Sequence variants of a minibinder against a MarR family regulator

The target is a MarR family transcriptional regulator from Bacillales.

Target sequence: MKDHYINHINVLHNEINIQIAKKYEGKLDNELTTKQVLLLELIKAGVTSTKDLADKLNVSTSAVSQLLNKLEDKGYVERFINPKNRREIILNLADKANQYFKDLAFLKDEINREVYGRLSLEELKQLTKILEKLQVIAKGNC

Starting binder sequence: DEERQRLRERDMRLVKLATAFTFANMEGLSGSDRRDGLAALAKKADRALDRIVAKYGMPDEET

In silico complex, binder last:
Amino acid sequence: MKDHYINHINVLHNEINIQIAKKYEGKLDNELTTKQVLLLELIKAGVTSTKDLADKLNVSTSAVSQLLNKLEDKGYVERFINPKNRREIILNLADKANQYFKDLAFLKDEINREVYGRLSLEELKQLTKILEKLQVIAKGNC
Amino acid sequence: DEERQRLRERDMRLVKLATAFTFANMEGLSGSDRRDGLAALAKKADRALDRIVAKYGMPDEET
Repeated sequence: MKDHYINHINVLHNEINIQIAKKYEGKLDNELTTKQVLLLELIKAGVTSTKDLADKLNVSTSAVSQLLNKLEDKGYVERFINPKNRREIILNLADKANQYFKDLAFLKDEINREVYGRLSLEELKQLTKILEKLQVIAKGNC
Repeated sequence: DEERQRLRERDMRLVKLATAFTFANMEGLSGSDRRDGLAALAKKADRALDRIVAKYGMPDEET
């Protein structure tokens, strides 16, 4: 009954994500590790203090400093002293990170086109309505 | 062995892609919702990496 469909939906969700990852894994074949990708995403989202980055990544501040050094050496991150506050280090995404995010955006568009884009407009509308309902339920239960 | 190492490396790349794709889909969220979502996904990625270690053992040189 409902339990059968609920279990099957969860299985399908996981299987779809695995199949997408298998098909497109080579498109992100770059020199970055998963921890380095996470660090870049947090910086892009505005998380720039070593303490906050360490908290979000579940690593020590020393580990964050080592990740930042490697990323700066590779051209993904720039660090400089805030001219208005010499105690503050400003973290910016550098050219290689900007290119990585452009490549990721292109890959995201390709995946969305090849998966969700193959659904009809009516199927997309129905899926969106269901997901909006689940979002309200999840938000109300938090 | 070599097969075990290949499967570990493949699974590591799969986690990286899944993580990156999920984060890319968060670009439209508000600032606080995005930061909370990124933190939750970082913990999810960390658990996935731990499962790879439990399944295949520690990599020889991880960092």

All structures and binding changes here are computed by a predictive model, not measured.

1. The first trial changes M to K at position 12, in the binder's first helix, where methionine only grazes target T34. The variant is predicted to bind far more tightly than the start and becomes the baseline. Lysine also just brushes T34, so its own contacts do not explain the gain. Elsewhere, binder F23 shifts from target L38 to K44 and F101, while binder L41 meets target L38.

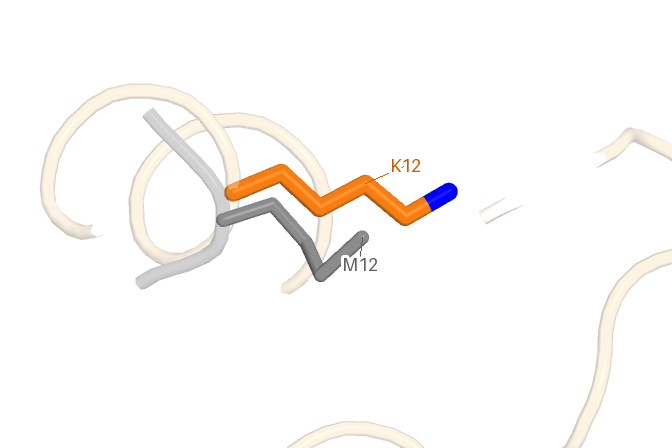
M to K at position 12, with the old side chain gray and the new one orange; target residues, blue in close-ups, are too distant to be drawn here. These views use one predicted model apiece and draw its polar contacts as dashes; the text follows the consensus of the predictions, so the two can differ.

2. R to I at position 35, in the second helix, replaces an arginine that touches target A45 and V47 and hydrogen bonds to the A45 backbone. This is inferior by the score and is dropped. Isoleucine reaches target V47 and K56, but its side chain cannot donate a hydrogen bond, which probably accounts for some of the loss.

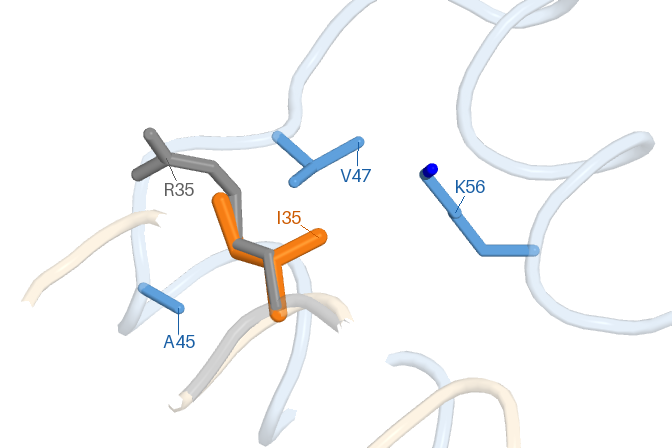
R to I at position 35, with target A45, V47 and K56.

3. Two mutations come together: L to I at position 14 and D to N at position 46. Binder L14, in the first helix, lies against target A21, K22 and E25, while binder D46, in the second, forms a salt bridge with target K35. The pair outperforms the baseline in silico, and both are carried forward. Isoleucine keeps the same neighbours, and asparagine trades the salt bridge for a hydrogen bond to the target L57 backbone. Binder K16 also gains a bond to the target L28 backbone. Neither mutation can be credited alone.

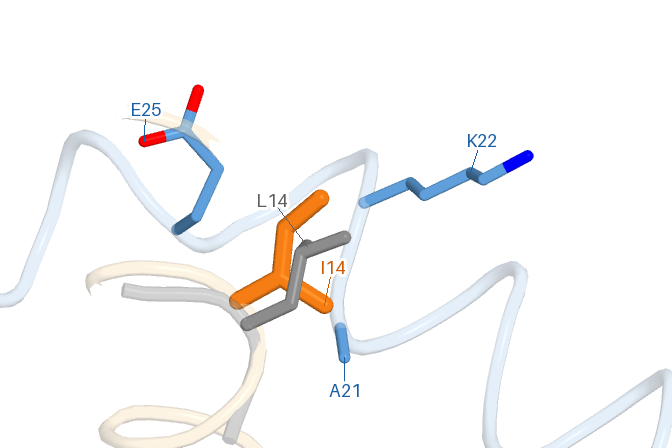
L to I at position 14, with target A21, K22 and E25.

4. L to V at position 41 shortens a second-helix side chain resting on target L38. The mutation is predicted to be neutral, and the baseline stays. Valine makes no lasting contact with the target, suggesting that the leucine contact contributes little.

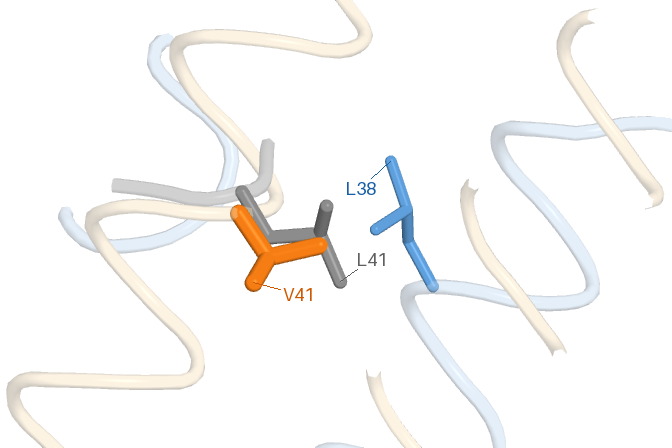
L to V at position 41, with target L38.

5. N to L at position 25 replaces a first-helix amide that sits against target K108. Predicted binding is far weaker, so asparagine stays. Leucine leaves K108 and only skims target H13. A polar residue may suit this spot beside a lysine better, although the contacts hardly explain so large a drop.

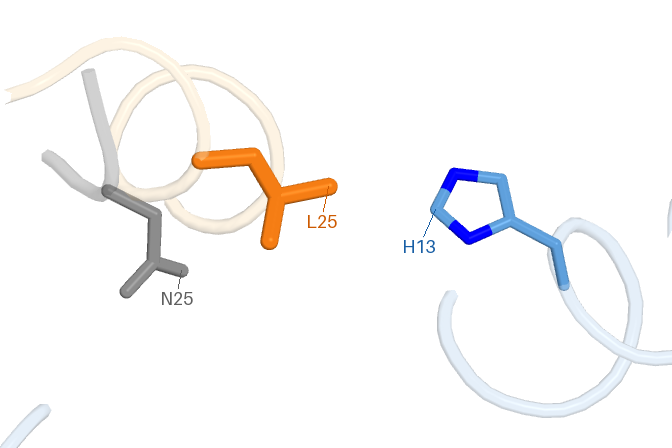
N to L at position 25, with target H13 and the old binder laid onto the new pose.

6. L to H at position 49 alters the second helix where it leans on target T34. This is expected to hurt and is not kept. Histidine finds no stable partner on the target, so the likely cost is the lost nonpolar contact with the threonine.

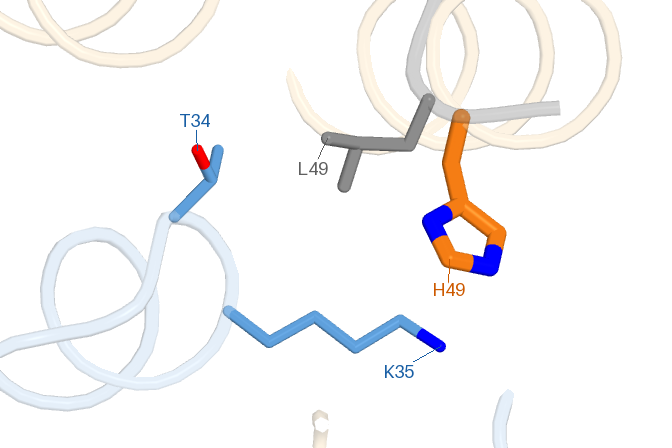
L to H at position 49, with target T34 and K35.

7. A to S at position 24 adds a hydroxyl to a first-helix residue tucked against target L104 and K108. The variant underperforms in silico, and alanine remains. Serine makes a backbone hydrogen bond with K108 but loses the close packing against both residues. The site may prefer a nonpolar group next to the leucine and the lysine's hydrocarbon stem.

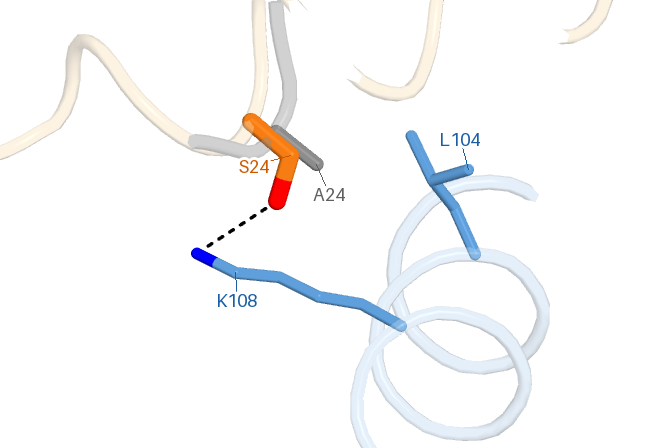
A to S at position 24, with target L104 and K108.

8. R to Y at position 13 removes a first-helix arginine that forms a salt bridge with target E25 and touches D29. The mutation is predicted to be strongly deleterious and is discarded. Tyrosine still touches E25 and hydrogen bonds to the backbone of target G26 and L28, but this apparently cannot replace a positive charge beside acidic residues. Binder I14 and L17 also lose contact with target E25.

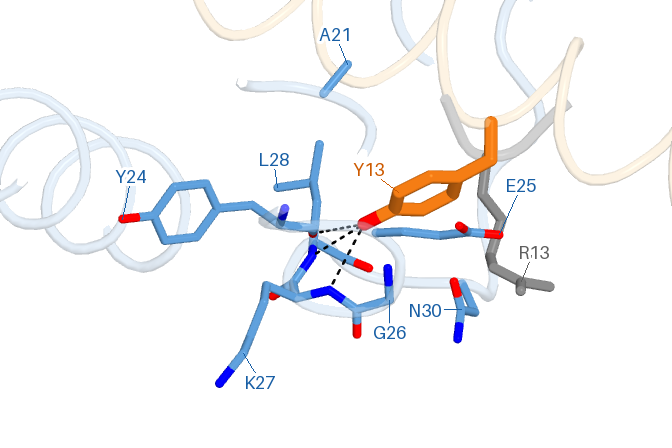
R to Y at position 13, with nearby target residues including E25, G26 and L28.

9. This trial combines K to A at position 16 with A to M at position 42. Binder K16, in the first helix, hydrogen bonds to target N30 and the backbone of L28 and L32, and lies along T33, T34 and V37. Binder A42, in the second, sits against target L38 and L57. The pair is far inferior by the score, and neither is kept. The model cannot place this binder reliably, so its contacts are unknown. Losing the lysine's bonds, crowding from methionine, or both could be responsible.

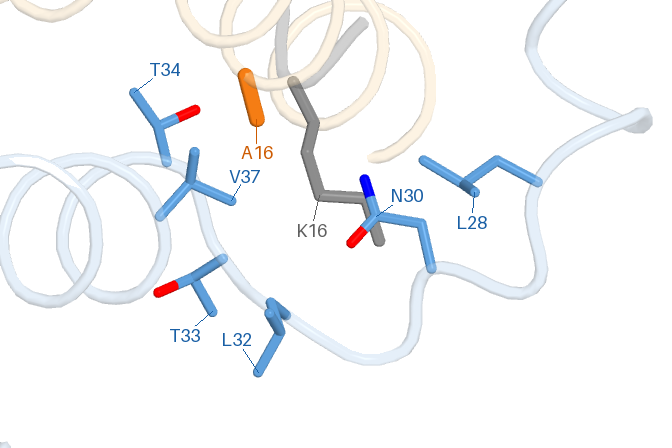
K to A at position 16, with target L28, N30, L32, T33, T34 and V37.

10. A to L at position 24 enlarges the side chain facing target L104 and K108. The variant is predicted to bind more weakly, so the baseline holds. Leucine touches both residues, but binder T19 loses target T34 and binder F21 loses target I20, as though the bulk nudges the helix. Together with the serine result, this suggests a site for something both small and nonpolar.

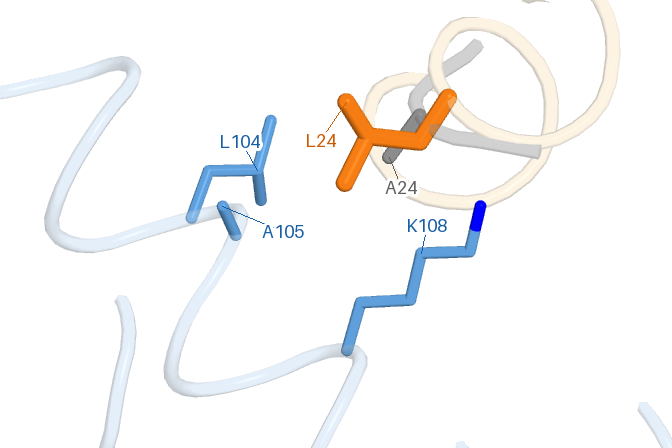
A to L at position 24, with target L104, A105 and K108.

11. F to A at position 23 removes a first-helix ring that, in the current baseline, rests only on target E41. The variant outperforms the baseline in silico by a wide margin and replaces it. Alanine still touches E41, and the contacts offer no clear explanation. One possibility is that a bulky hydrophobic ring sits poorly against a carboxylate that favors water or polar partners.

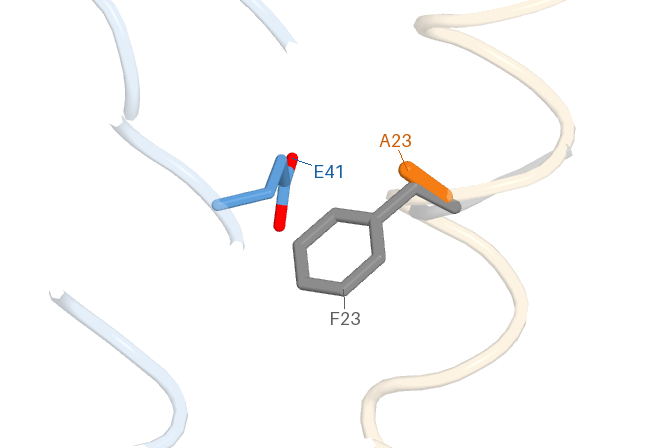
F to A at position 23, with target E41.

12. F to G at position 21 is paired with A to Y at position 23. Binder F21, in the first helix, nestles among target I20, K108 and I111, while binder A23 touches target E41. The combination is expected to hurt greatly and is dropped. Glycine loses the ring's contacts, and tyrosine stays against E41. Lost hydrophobic packing, a more flexible helix and renewed bulk at position 23 are all plausible causes that this trial cannot separate.

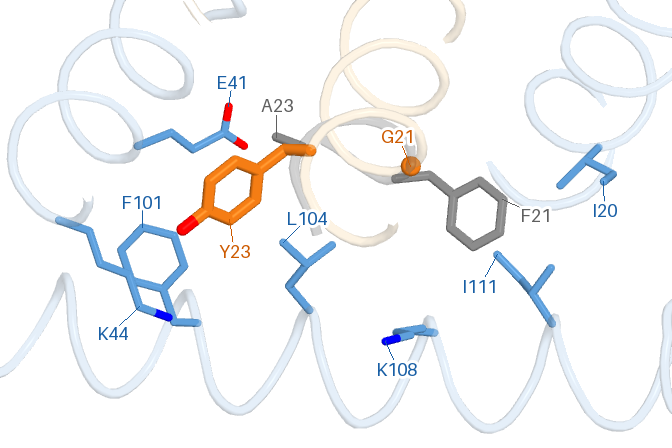
F to G at position 21 and A to Y at position 23, with target residues including I20, E41, K108 and I111.

13. F to Y at position 21 adds a hydroxyl to the ring lying against target I20, K108 and I111. Predicted binding is about the same, and phenylalanine stays. Tyrosine preserves those contacts and adds a hydrogen bond to target N112. The shared ring probably does the useful work.

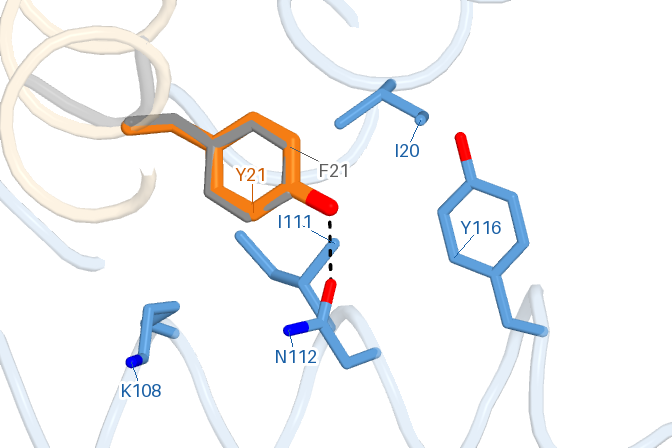
F to Y at position 21, with target I20, K108, I111, N112 and Y116.

14. N to M at position 46 removes the amide that hydrogen bonds to the target L57 backbone. The result is level with the baseline by the score and is not adopted. Methionine lies against target K35 instead, so either that contact compensates or the hydrogen bond matters little.

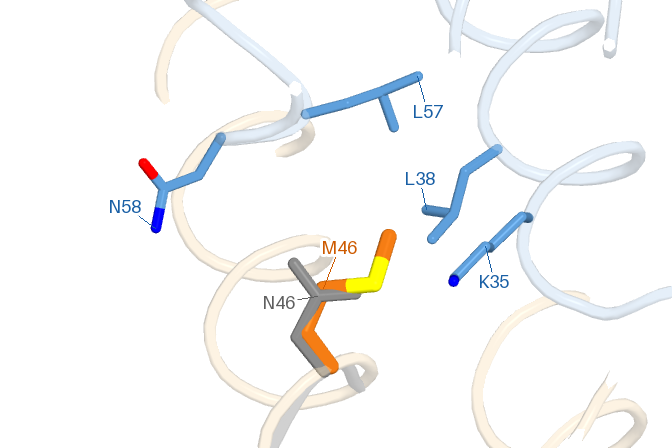
N to M at position 46, with target K35, L38, L57 and N58.

15. R to Y at position 34 replaces a second-helix arginine that forms a salt bridge with target E41, touches A45 and sits near the like charge of K44. The mutation is predicted to be neutral, so arginine remains. Tyrosine hydrogen bonds to E41 and keeps the A45 contact. Relief from repulsion may offset the lost salt bridge.

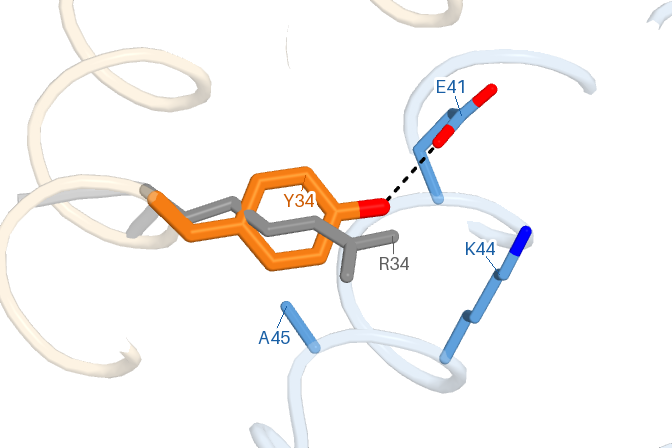
R to Y at position 34, with target E41, K44 and A45.

16. L to I at position 17 reshapes a first-helix side chain surrounded by target A21, Y24, E25 and L28. It performs about equally in silico, and leucine is retained. Isoleucine keeps those neighbours and also reaches target L107, suggesting that this patch accepts either branching pattern.

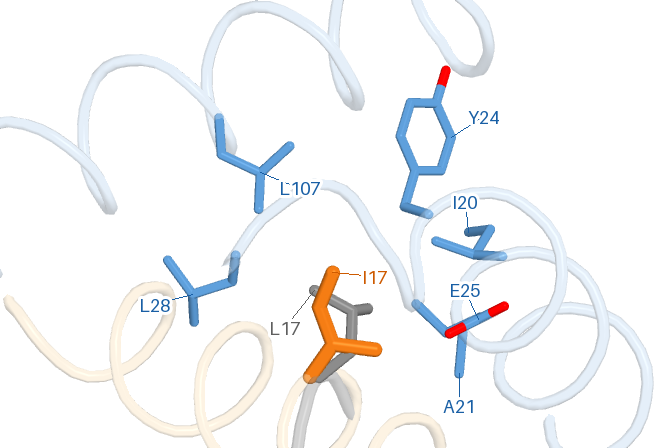
L to I at position 17, with target I20, A21, Y24, E25, L28 and L107.

17. R to A at position 10 trims a first-helix arginine that makes only glancing contact with target K22 and E25. Binding is expected to be essentially unchanged, and the baseline stays. Alanine has no persistent target contact, consistent with a peripheral position.

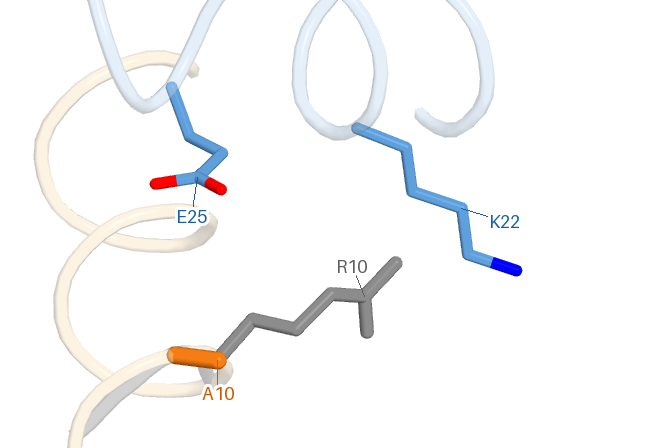
R to A at position 10, with target K22 and E25.

The best design overall comes from trial 11 and is predicted to bind far more tightly than the start. It carries M to K at position 12, L to I at position 14, F to A at position 23 and D to N at position 46.

Final binder sequence: DEERQRLRERDKRIVKLATAFTAANMEGLSGSDRRDGLAALAKKANRALDRIVAKYGMPDEET

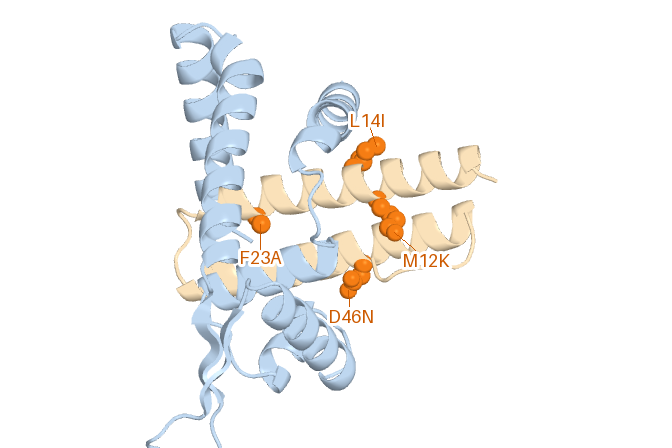
The final complex, with the target pale blue, the binder pale orange and side chains that differ from the start as orange spheres.

On the binder's first helix, the predictions favor a positive charge at 13 facing target E25 and D29, branched hydrophobic residues at 14 and 17 near target A21, and an aromatic ring at 21 against target I20 and I111. Binder K16, which bonds into the target's L28 to L32 stretch, also looks worth preserving, although it and the ring at 21 are only ever removed alongside another mutation. Alanine is favored at binder positions 23 and 24, asparagine over leucine at 25, and lysine over methionine at 12, the last for no evident contact reason.

On the second helix, the predictions favor arginine at 35 to reach the target A45 backbone and leucine at 49 against target T34. Binder positions 10, 34, 41 and 46 tolerate the substitutions tried. The things to avoid are bulk at 23 or 24, polar replacements at 24 or 49, and trading the charged or polar side chains at 13, 25 and 35 for more hydrophobic ones.